The target is a thioesterase from Rhodobacterales.

Target sequence: MNDIYLSPEMEIKPDWIDLNGHLNMAYYGVLFDTGVDEACKLVGLGWDYTSGGTHTTYSAEFRIRYVRELHLGDRVRASFRLLDVGPKAYHFCQELIHTDGWVAATGEGISLHIDRSGPRVAPYPTEIKARLDERLRADSAHPVPDWVGTPMRIRK

Starting nanobody (both chains are numbered sequentially): QVQLVESGGGSVQPGESLRLSCQASGRIFGNLYMAWYRQAPGKQRELVARISGVERADYGDSAWGRFTISRDNTRNTVYLQMTSLNVEDTAVYYCNGRLGYFAAYSGDNNYWGRGTQVTVSS

Predicted structure:
């Protein structure tokens, strides 16, 4: 059984820290974004595809839940798993996992495949779609996390 | 929009070093995936080095072991330190920036500088 993808380690840098000594919330986005790029190399949607070609990807939605603060010098990995794949988009989730094993944040989002000439949403090339479908089958062998798809609510 | 401005090019002798700089104007430097490319006369543009928002670097074959890419997010600047230069490194060097996956946009997410000439000759 294939494991859920984990990115290389990422270290929290000094210029990312807010006045409270915590990782600035915007840099959680940088960590998640880097994790997407690393995982997408496996299916041909990484930096090489998006930086020089006729197509790219846009984020339609991304939701971050901040679970536990990160500090200067902390190290994390970003998991990445596909939840669904369509002809022009995919649904995915991520965790930022501290090297001590705890989850610092969760992410859930939708990525769109884009023809730059429009720009407009466009079908994946056949080979990329096949790799996404294969990845989805592997990821679907794991239970969907309980926090995926839950509405935002306050606890009463 | 992001504007990229290269500097630090020039003429040097084989074996010498140069440091190229690329300053990005714009609001979200930390979300940029930055790279250096080069194009010698009569050749295709090729990747020299790239660096992600978390400062992970990758190098093209021609740069391996001799060049170092780095970034300073407080100055919105990416650097290319080039050592042990040879005549085959003569090219126009271009800074490239690509916006991250989560920055939603109308228009292009890929930006190029105008280039800076590096000439290595004895």
């Amino acid at each position: 059984m294939n494991d859920i993808y984990l990115s290389p380690e990422m270290e929290i840098k000094p210029d990312w820290i807010d006045l409270n000594g915590h990782l600035n919330m915007a840099y959680y986005g940088v960590l998640f974004d880097t994790g997407v790029d690393e995982a997408c190399k496996l299916v041909g949607l990484g930096w090489d595809y998006t930086s020089g070609g006729t197509h790219t990807t846009y984020s339609a939605e991304f939701r971050i839940r901040y679970v536990r603060e990160l500090h200067l010098g902390d190290r994390v990995r970003a998991s990445f798993r596909l939840l669904d794949v369509g002809p022009k988009a995919y649904h995915f989730c991520q965790e930022l996992i501290h090297t001590d094993g705890w989850v610092a944040a969760t992410g859930e989002g939708i990525s769109l495949h884009i023809d730059r000439s429009g720009p407009r949403v466009a079908p994946y090339p056949t080979e990329i779609k096949a790799r996404l479908d294969e990845r989805l089958r592997a990821d679907s062998a794991h239970p969907v996390p309980d926090w995926v798809g839950t509405p935002m609510r306050i606890r009463k | 929009q992001v504007q990229l401005v290269e500097s630090g090019g020039g003429s040097v002798q084989p074996g010498e070093s140069l440091r190229l700089s690329c300053q990005a104007s714009g609001r979200i430097f930390g979300n940029l995936y930055m790279a250096w490319y080069r194009q010698a006369p009569g050749k295709q543009r090729e990747l020299v080095a790239r660096i992600s928002g978390v400062e992970r670097a990758d190098y093209g074959d021609s740069a391996w072991g001799r060049f170092t890419i780095s970034r300073d997010n407080t100055r919105n600047t990416v650097y290319l330190q080039m050592t042990s230069l040879n005549v085959e490194d003569t090219a126009v060097y271009y800074c490239n920036g690509r916006l991250g996956y989560f920055a939603a946009y109308s228009g292009d997410n890929n930006y190029w500088g105008r280039g800076t000439q590096v000439t290595v000759s004895s």

All structures and binding outcomes described here were predicted by computation, and none was measured.

## Step 1: Y33G, I51S, R98L

Binder Tyr33 hydrogen-bonded to target Asp33 and packed against Asp37 and Trp47, which binder Ile51 grazed. Binder Arg98 formed a salt bridge with target Asp37 and a hydrogen bond with Thr50. The mutations were strongly disfavored by the calculation, and no reliable pose emerged. Removing both a ring and a positive charge beside this acidic helix was probably costly.

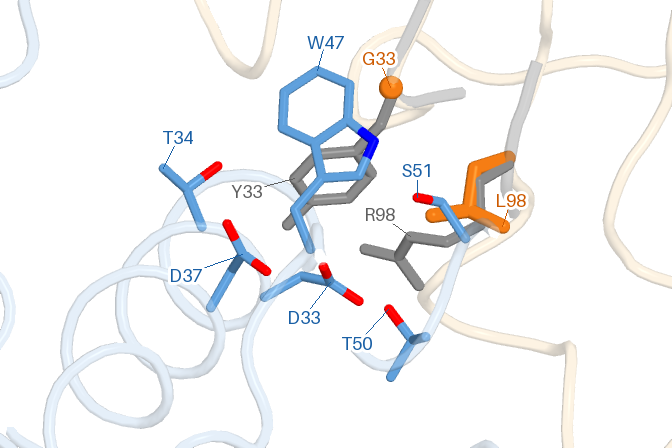
R98L and Y33G overlaid on the earlier pose near target Asp33, Asp37 and Trp47, with old side chains gray, new ones orange and target residues blue. Throughout, dashed lines are the polar contacts of just the one model drawn; the text counts only contacts that most of the models share.

## Step 2: E55M, R56K, Y101E

In CDR2, Glu55 lay near target Asp15 and Arg56 paired with target Glu38. In CDR3, Tyr101 packed against target Asp33, Val36, Asp37 and Thr57. The changes were predicted to weaken binding greatly, leaving the pose uncertain. Glutamate at 101 may have been repelled by the two aspartates.

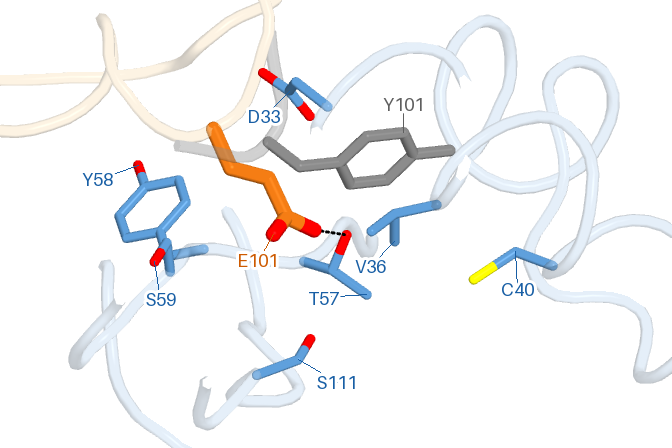
Y101E beside target Asp33, Val36 and Thr57.

## Step 3: I51L, N109L

Binder Ile51 only brushed target Trp47, whereas binder Asn109 hydrogen-bonded to target Thr56 and Arg116. The calculation strongly disfavored the pair and could not place the nanobody with confidence. Leucine's side chain cannot form hydrogen bonds, which may have contributed.

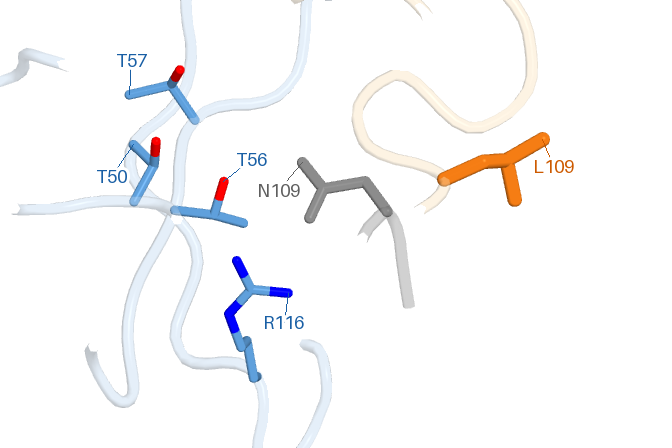
N109L near target Thr56 and Arg116.

## Step 4: S52A, G100P

Binder Ser52 and Gly100 made marginal contact with target Thr34 and Asp33, respectively. Predicted binding weakened sharply, without a dependable pose. Such slight contacts did not explain the loss, but proline may have distorted CDR3.

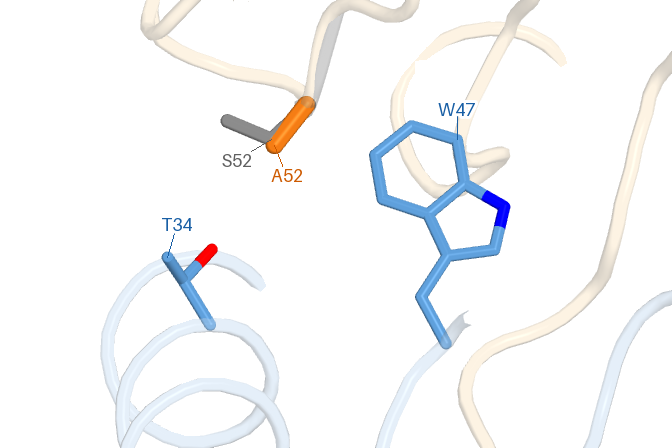
S52A overlaid on the earlier pose near target Thr34 and Trp47.

## Step 5: Y33L, G100A

Binder Tyr33 hydrogen-bonded to target Asp33, which binder Gly100 skimmed. These mutations were heavily disfavored, and the modelled complex was unreliable. Leucine lacks tyrosine's hydroxyl, and even alanine might restrict a backbone turn that glycine permits.

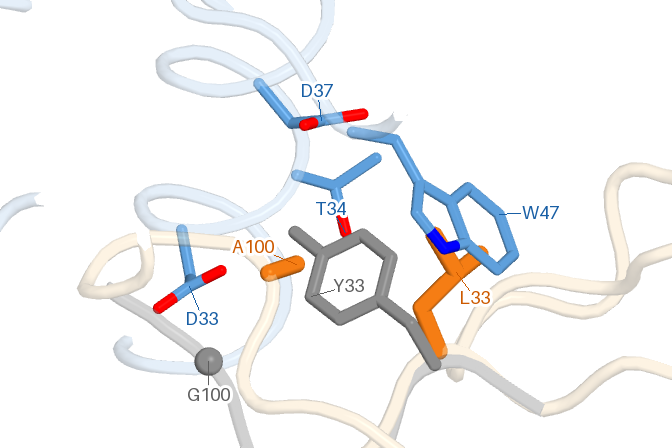
Y33L and G100A overlaid on the earlier pose near target Asp33, Asp37 and Trp47.

## Step 6: G30S, G100D, N110H

Binder Gly30 and Gly100 lightly touched target Val30 and Asp33, and binder Asn110 hydrogen-bonded to the backbone of target Ser51. The variant was predicted to bind much more weakly and had no well-defined pose. Aspartate at 100 plausibly brought unwelcome charge toward the acidic helix.

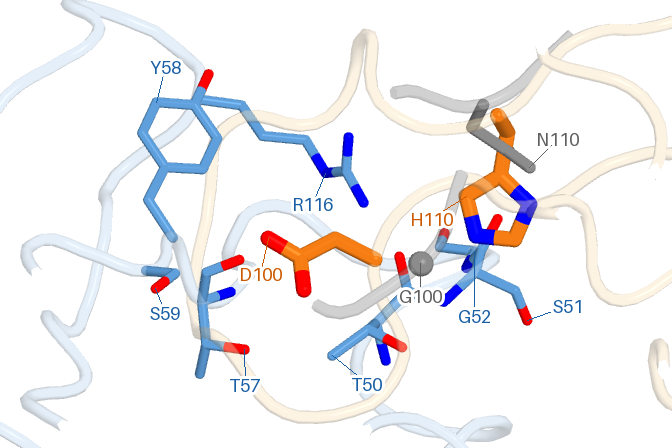
N110H and G100D overlaid on the earlier pose near target Ser51, Thr57 and Tyr58.

## Step 7: I51V, V54Y, D108H

Binder Ile51 grazed target Trp47, binder Val54 nestled against target Met10, Trp16 and Thr34, and binder Asp108 paired with target Arg116. The calculation strongly disfavored the combination, again without a trustworthy pose. Tyrosine may have been too large for the space valine occupied.

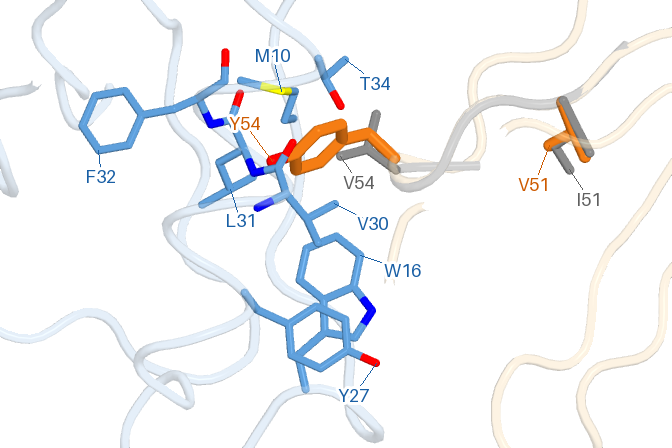
V54Y and I51V overlaid on the earlier pose near target Met10, Trp16 and Thr34.

## Step 8: G53S, A103S, G107P

Binder Gly53 brushed target Trp16 and Val30, binder Ala103 had no stable contact, and the backbone of binder Gly107 hydrogen-bonded to target Tyr58. Predicted binding was essentially unchanged, so the starting design remained the template. The serines added no contacts. Pro107 packed against target Arg116 and Pro119 and made a backbone hydrogen bond to Arg116, perhaps offsetting the loss of the Tyr58 bond and of binder Asp108's salt bridge.

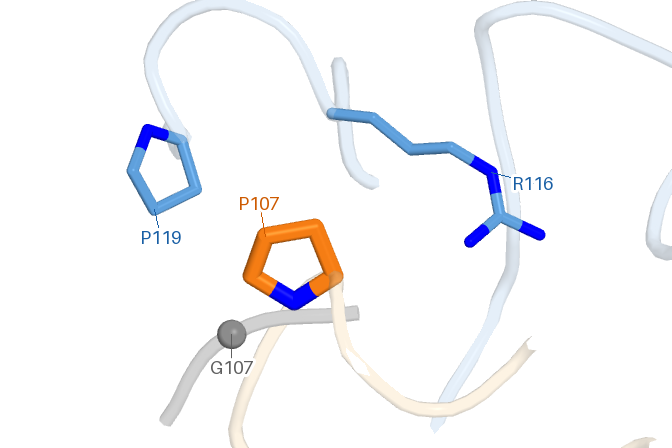
G107P beside target Arg116 and Pro119, with the old binder overlaid on the new pose.

## Step 9: A35S, R98H, G107L

Binder Ala35 just reached target Trp47, binder Arg98 paired with target Asp37, and binder Gly107 bonded to target Tyr58. The mutations were predicted to weaken binding, and the pose was unresolved. Histidine, shorter than arginine and mostly neutral, was probably a poor partner for Asp37.

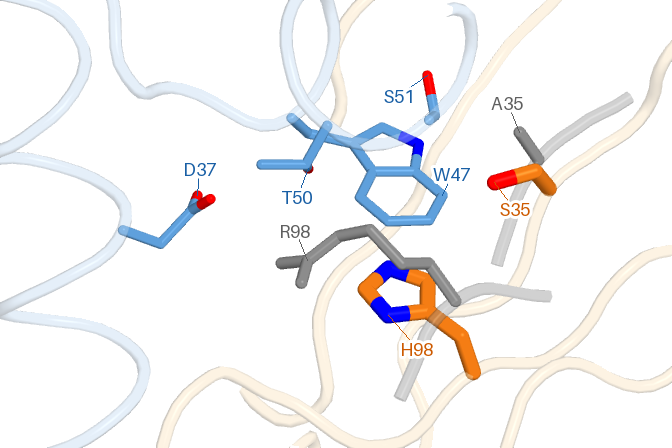
R98H and A35S near target Asp37, Trp47 and Thr50.

## Step 10: R56S, N109L

Binder Arg56 contacted target Pro8 and Glu38, while binder Asn109 bonded to target Thr56 and Arg116. This pair was disfavored by the calculation and yielded no credible pose. Both mutations removed the groups behind polar contacts, but their effects could not be separated.

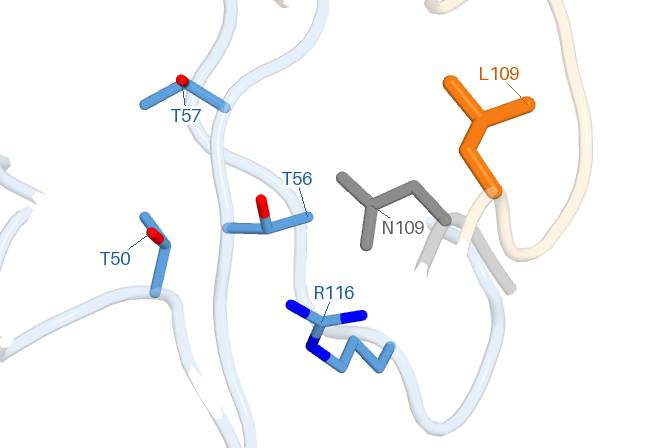
N109L near target Thr56, Thr57 and Arg116.

## Step 11: G100N, Y101E, N109D

Binder Gly100 and Tyr101 lay against the target helix carrying Asp33 and Asp37, and binder Asn109 bonded to target Thr56 and Arg116. A large weakening of binding was predicted, with no secure placement. As in step 2, Glu101 may have introduced repulsion.

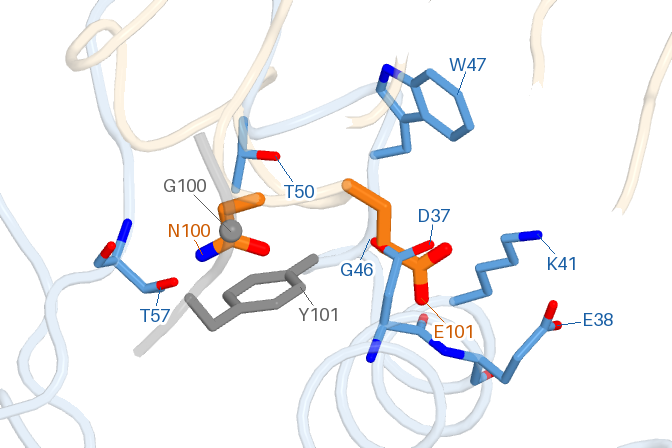
Y101E and G100N overlaid on the earlier pose near target Asp37, Glu38 and Trp47.

## Step 12: Y101R, A104P

Besides packing against the acidic helix, binder Tyr101 hydrogen-bonded to target Asp33, Asp37, Leu45 and Ser59. Binder Ala104 had no persistent contact. The pair was predicted to strengthen binding and became the template. Arg101 formed a salt bridge with target Asp37, packed against Cys40 and hydrogen-bonded to Thr57, while keeping the bonds to Asp33, Leu45 and Ser59. Charge complementarity would fit both this result and those with glutamate. Pro104 made no lasting contact but may have stiffened the loop, as binder Tyr105 now reached target Pro119. Binder Asp108 lost its salt bridge.

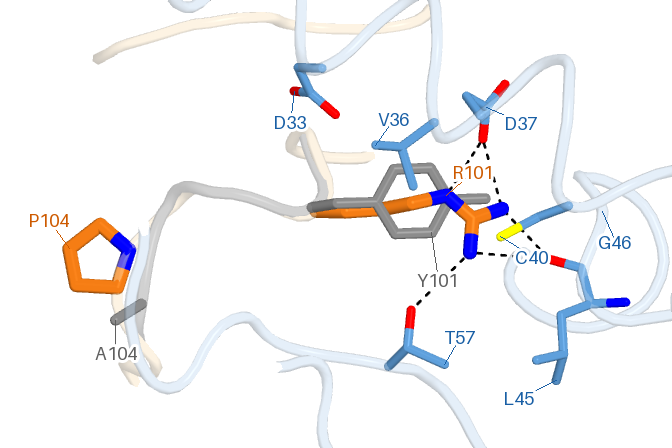
Y101R and A104P near target Asp33, Asp37, Cys40 and Thr57.

## Step 13: E55D, R56Y

In the new template, Glu55 grazed target Lys13, and Arg56 packed on target Pro8 and paired with Glu38. The calculation strongly disfavored the mutations. Asp55 gained a salt bridge to Lys13, but Tyr56 merely packed against Pro8 and Glu38, and binder Arg50 lost its pairing with target Asp48. Those lost salt bridges may have contributed, although the contacts did not readily explain so large a decline.

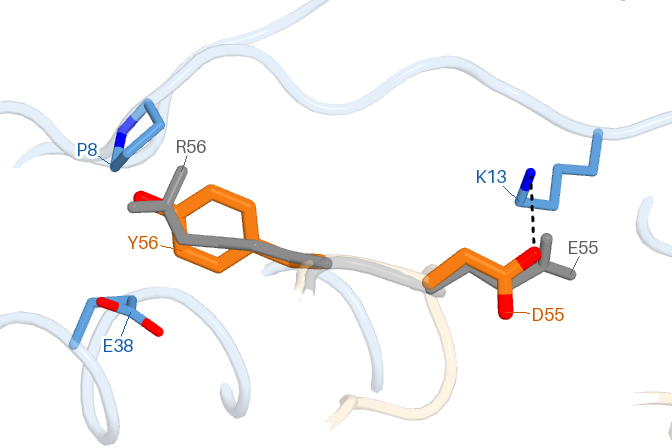
R56Y and E55D beside target Pro8, Lys13 and Glu38.

## Step 14: R101T, Y105K

Binder Arg101 paired with target Asp37, and binder Tyr105 packed against target Tyr58 and Pro119. The replacements were predicted to weaken binding severely, and no convincing pose remained. Threonine lacks arginine's charge and the reach of either arginine or tyrosine, while lysine gave up an aromatic surface; either could have mattered.

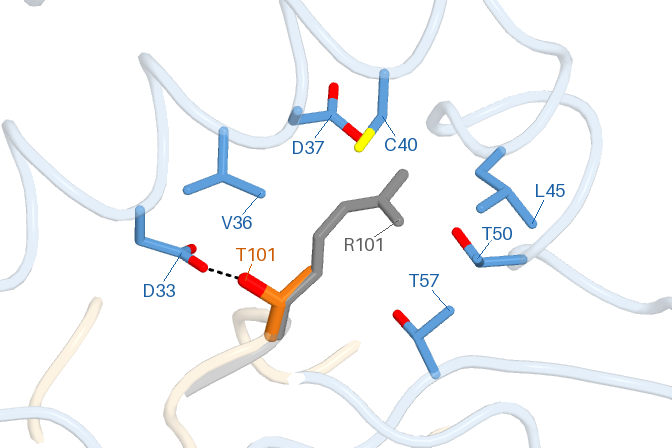
R101T near target Asp33, Asp37 and Thr57.

## Step 15: R56Y, F102L

Binder Arg56 paired with target Glu38, and binder Phe102 occupied a largely hydrophobic pocket lined by target Phe32, Val36, Phe62 and Phe92. Predicted binding stayed about the same, and the template was kept. Leu102 packed in the same pocket and made a backbone hydrogen bond to target Asp33. Binder Ala103 took over Arg101's backbone-to-backbone bond with target Ser59. The salt bridges lost in step 13 were lost here too, so either they mattered little alone or leucine compensated.

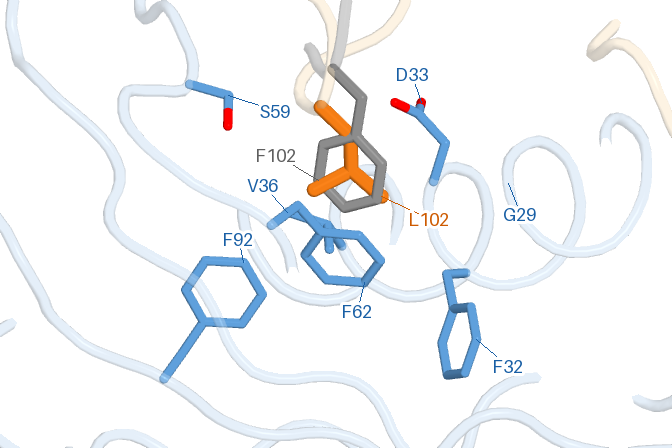
F102L among target Phe32, Val36, Phe62 and Phe92.

## Step 16: E55D, D58E, F102L

Binder Glu55 brushed target Lys13, binder Asp58 paired with target Lys41, and binder Phe102 filled the pocket. The calculation favored this combination, which became the template. Asp55 formed a salt bridge with Lys13, and Glu58 kept the one with Lys41 despite approaching target Glu38. Leu102 and Ala103 made the same backbone bonds as in step 15, and binder Asp108 regained target Arg116. The gain may have come from adding these contacts while retaining binder Arg56, although no mutation was isolated.

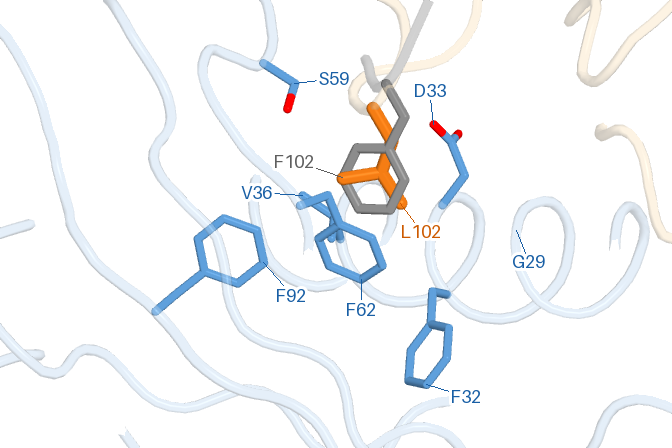
F102L beside target Phe32, Asp33, Val36 and Phe62.

## Step 17: N31F, G53P, N110D

Binder Asn31 packed against target Val30, binder Gly53 skimmed target Trp16, and binder Asn110 bonded to target Ser51. The mutations were predicted to strengthen binding and were retained. Phe31 spread across target Ala26, Tyr27 and Val30, and Pro53 also packed on Val30. Asp110 had no stable contact, and binder Asp108 and Asn109 lost their links to target Arg116 and Thr56, respectively. The added hydrophobic packing probably outweighed these polar losses.

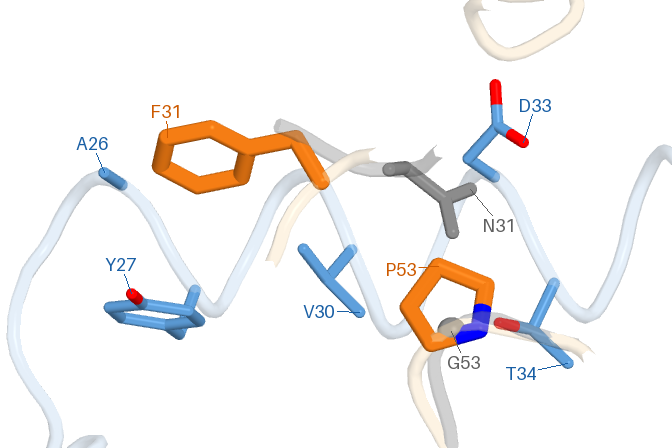
N31F and G53P beside target Ala26, Tyr27 and Val30.

## The resulting design

The best design carried the mutations of steps 12, 16 and 17. It had a confidently modelled interface and was predicted to bind far more strongly than the starting nanobody.

Final sequence: QVQLVESGGGSVQPGESLRLSCQASGRIFGFLYMAWYRQAPGKQRELVARISPVDRAEYGDSAWGRFTISRDNTRNTVYLQMTSLNVEDTAVYYCNGRLGRLAPYSGDNDYWGRGTQVTVSS

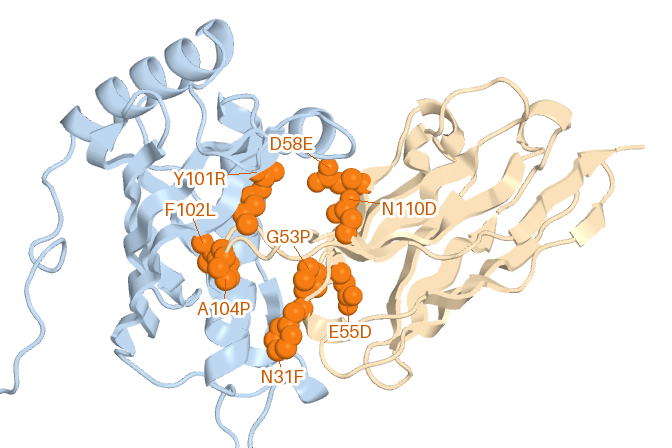
The final complex, with the target pale blue, the binder pale orange and side chains that differ from the start as orange spheres.

The predictions favored a binder that met the target's acidic helix with positive charge and hydrogen-bond donors. Binder Arg101 and Arg50 paired with target Asp37, binder Tyr33 bonded to Asp33, and binder Arg56 paired with Glu38. Acidic side chains at binder positions 55 and 58 suited target Lys13 and Lys41.

The favored designs also covered nonpolar surfaces: leucine or phenylalanine at binder position 102 in the aromatic pocket, Phe31 and Pro53 over target Val30, a compact Val54 against target Met10 and Trp16, and Tyr105 on target Tyr58 and Pro119. The polar contacts of binder Asp108 and Asn110 appeared dispensable.

The calculations argued against an acidic or short residue at binder position 101, a bulky one at 54, and replacing binder Tyr33, Ile51, Arg98 or Gly100. Because every mutation was tested alongside others, these preferences remained inferences.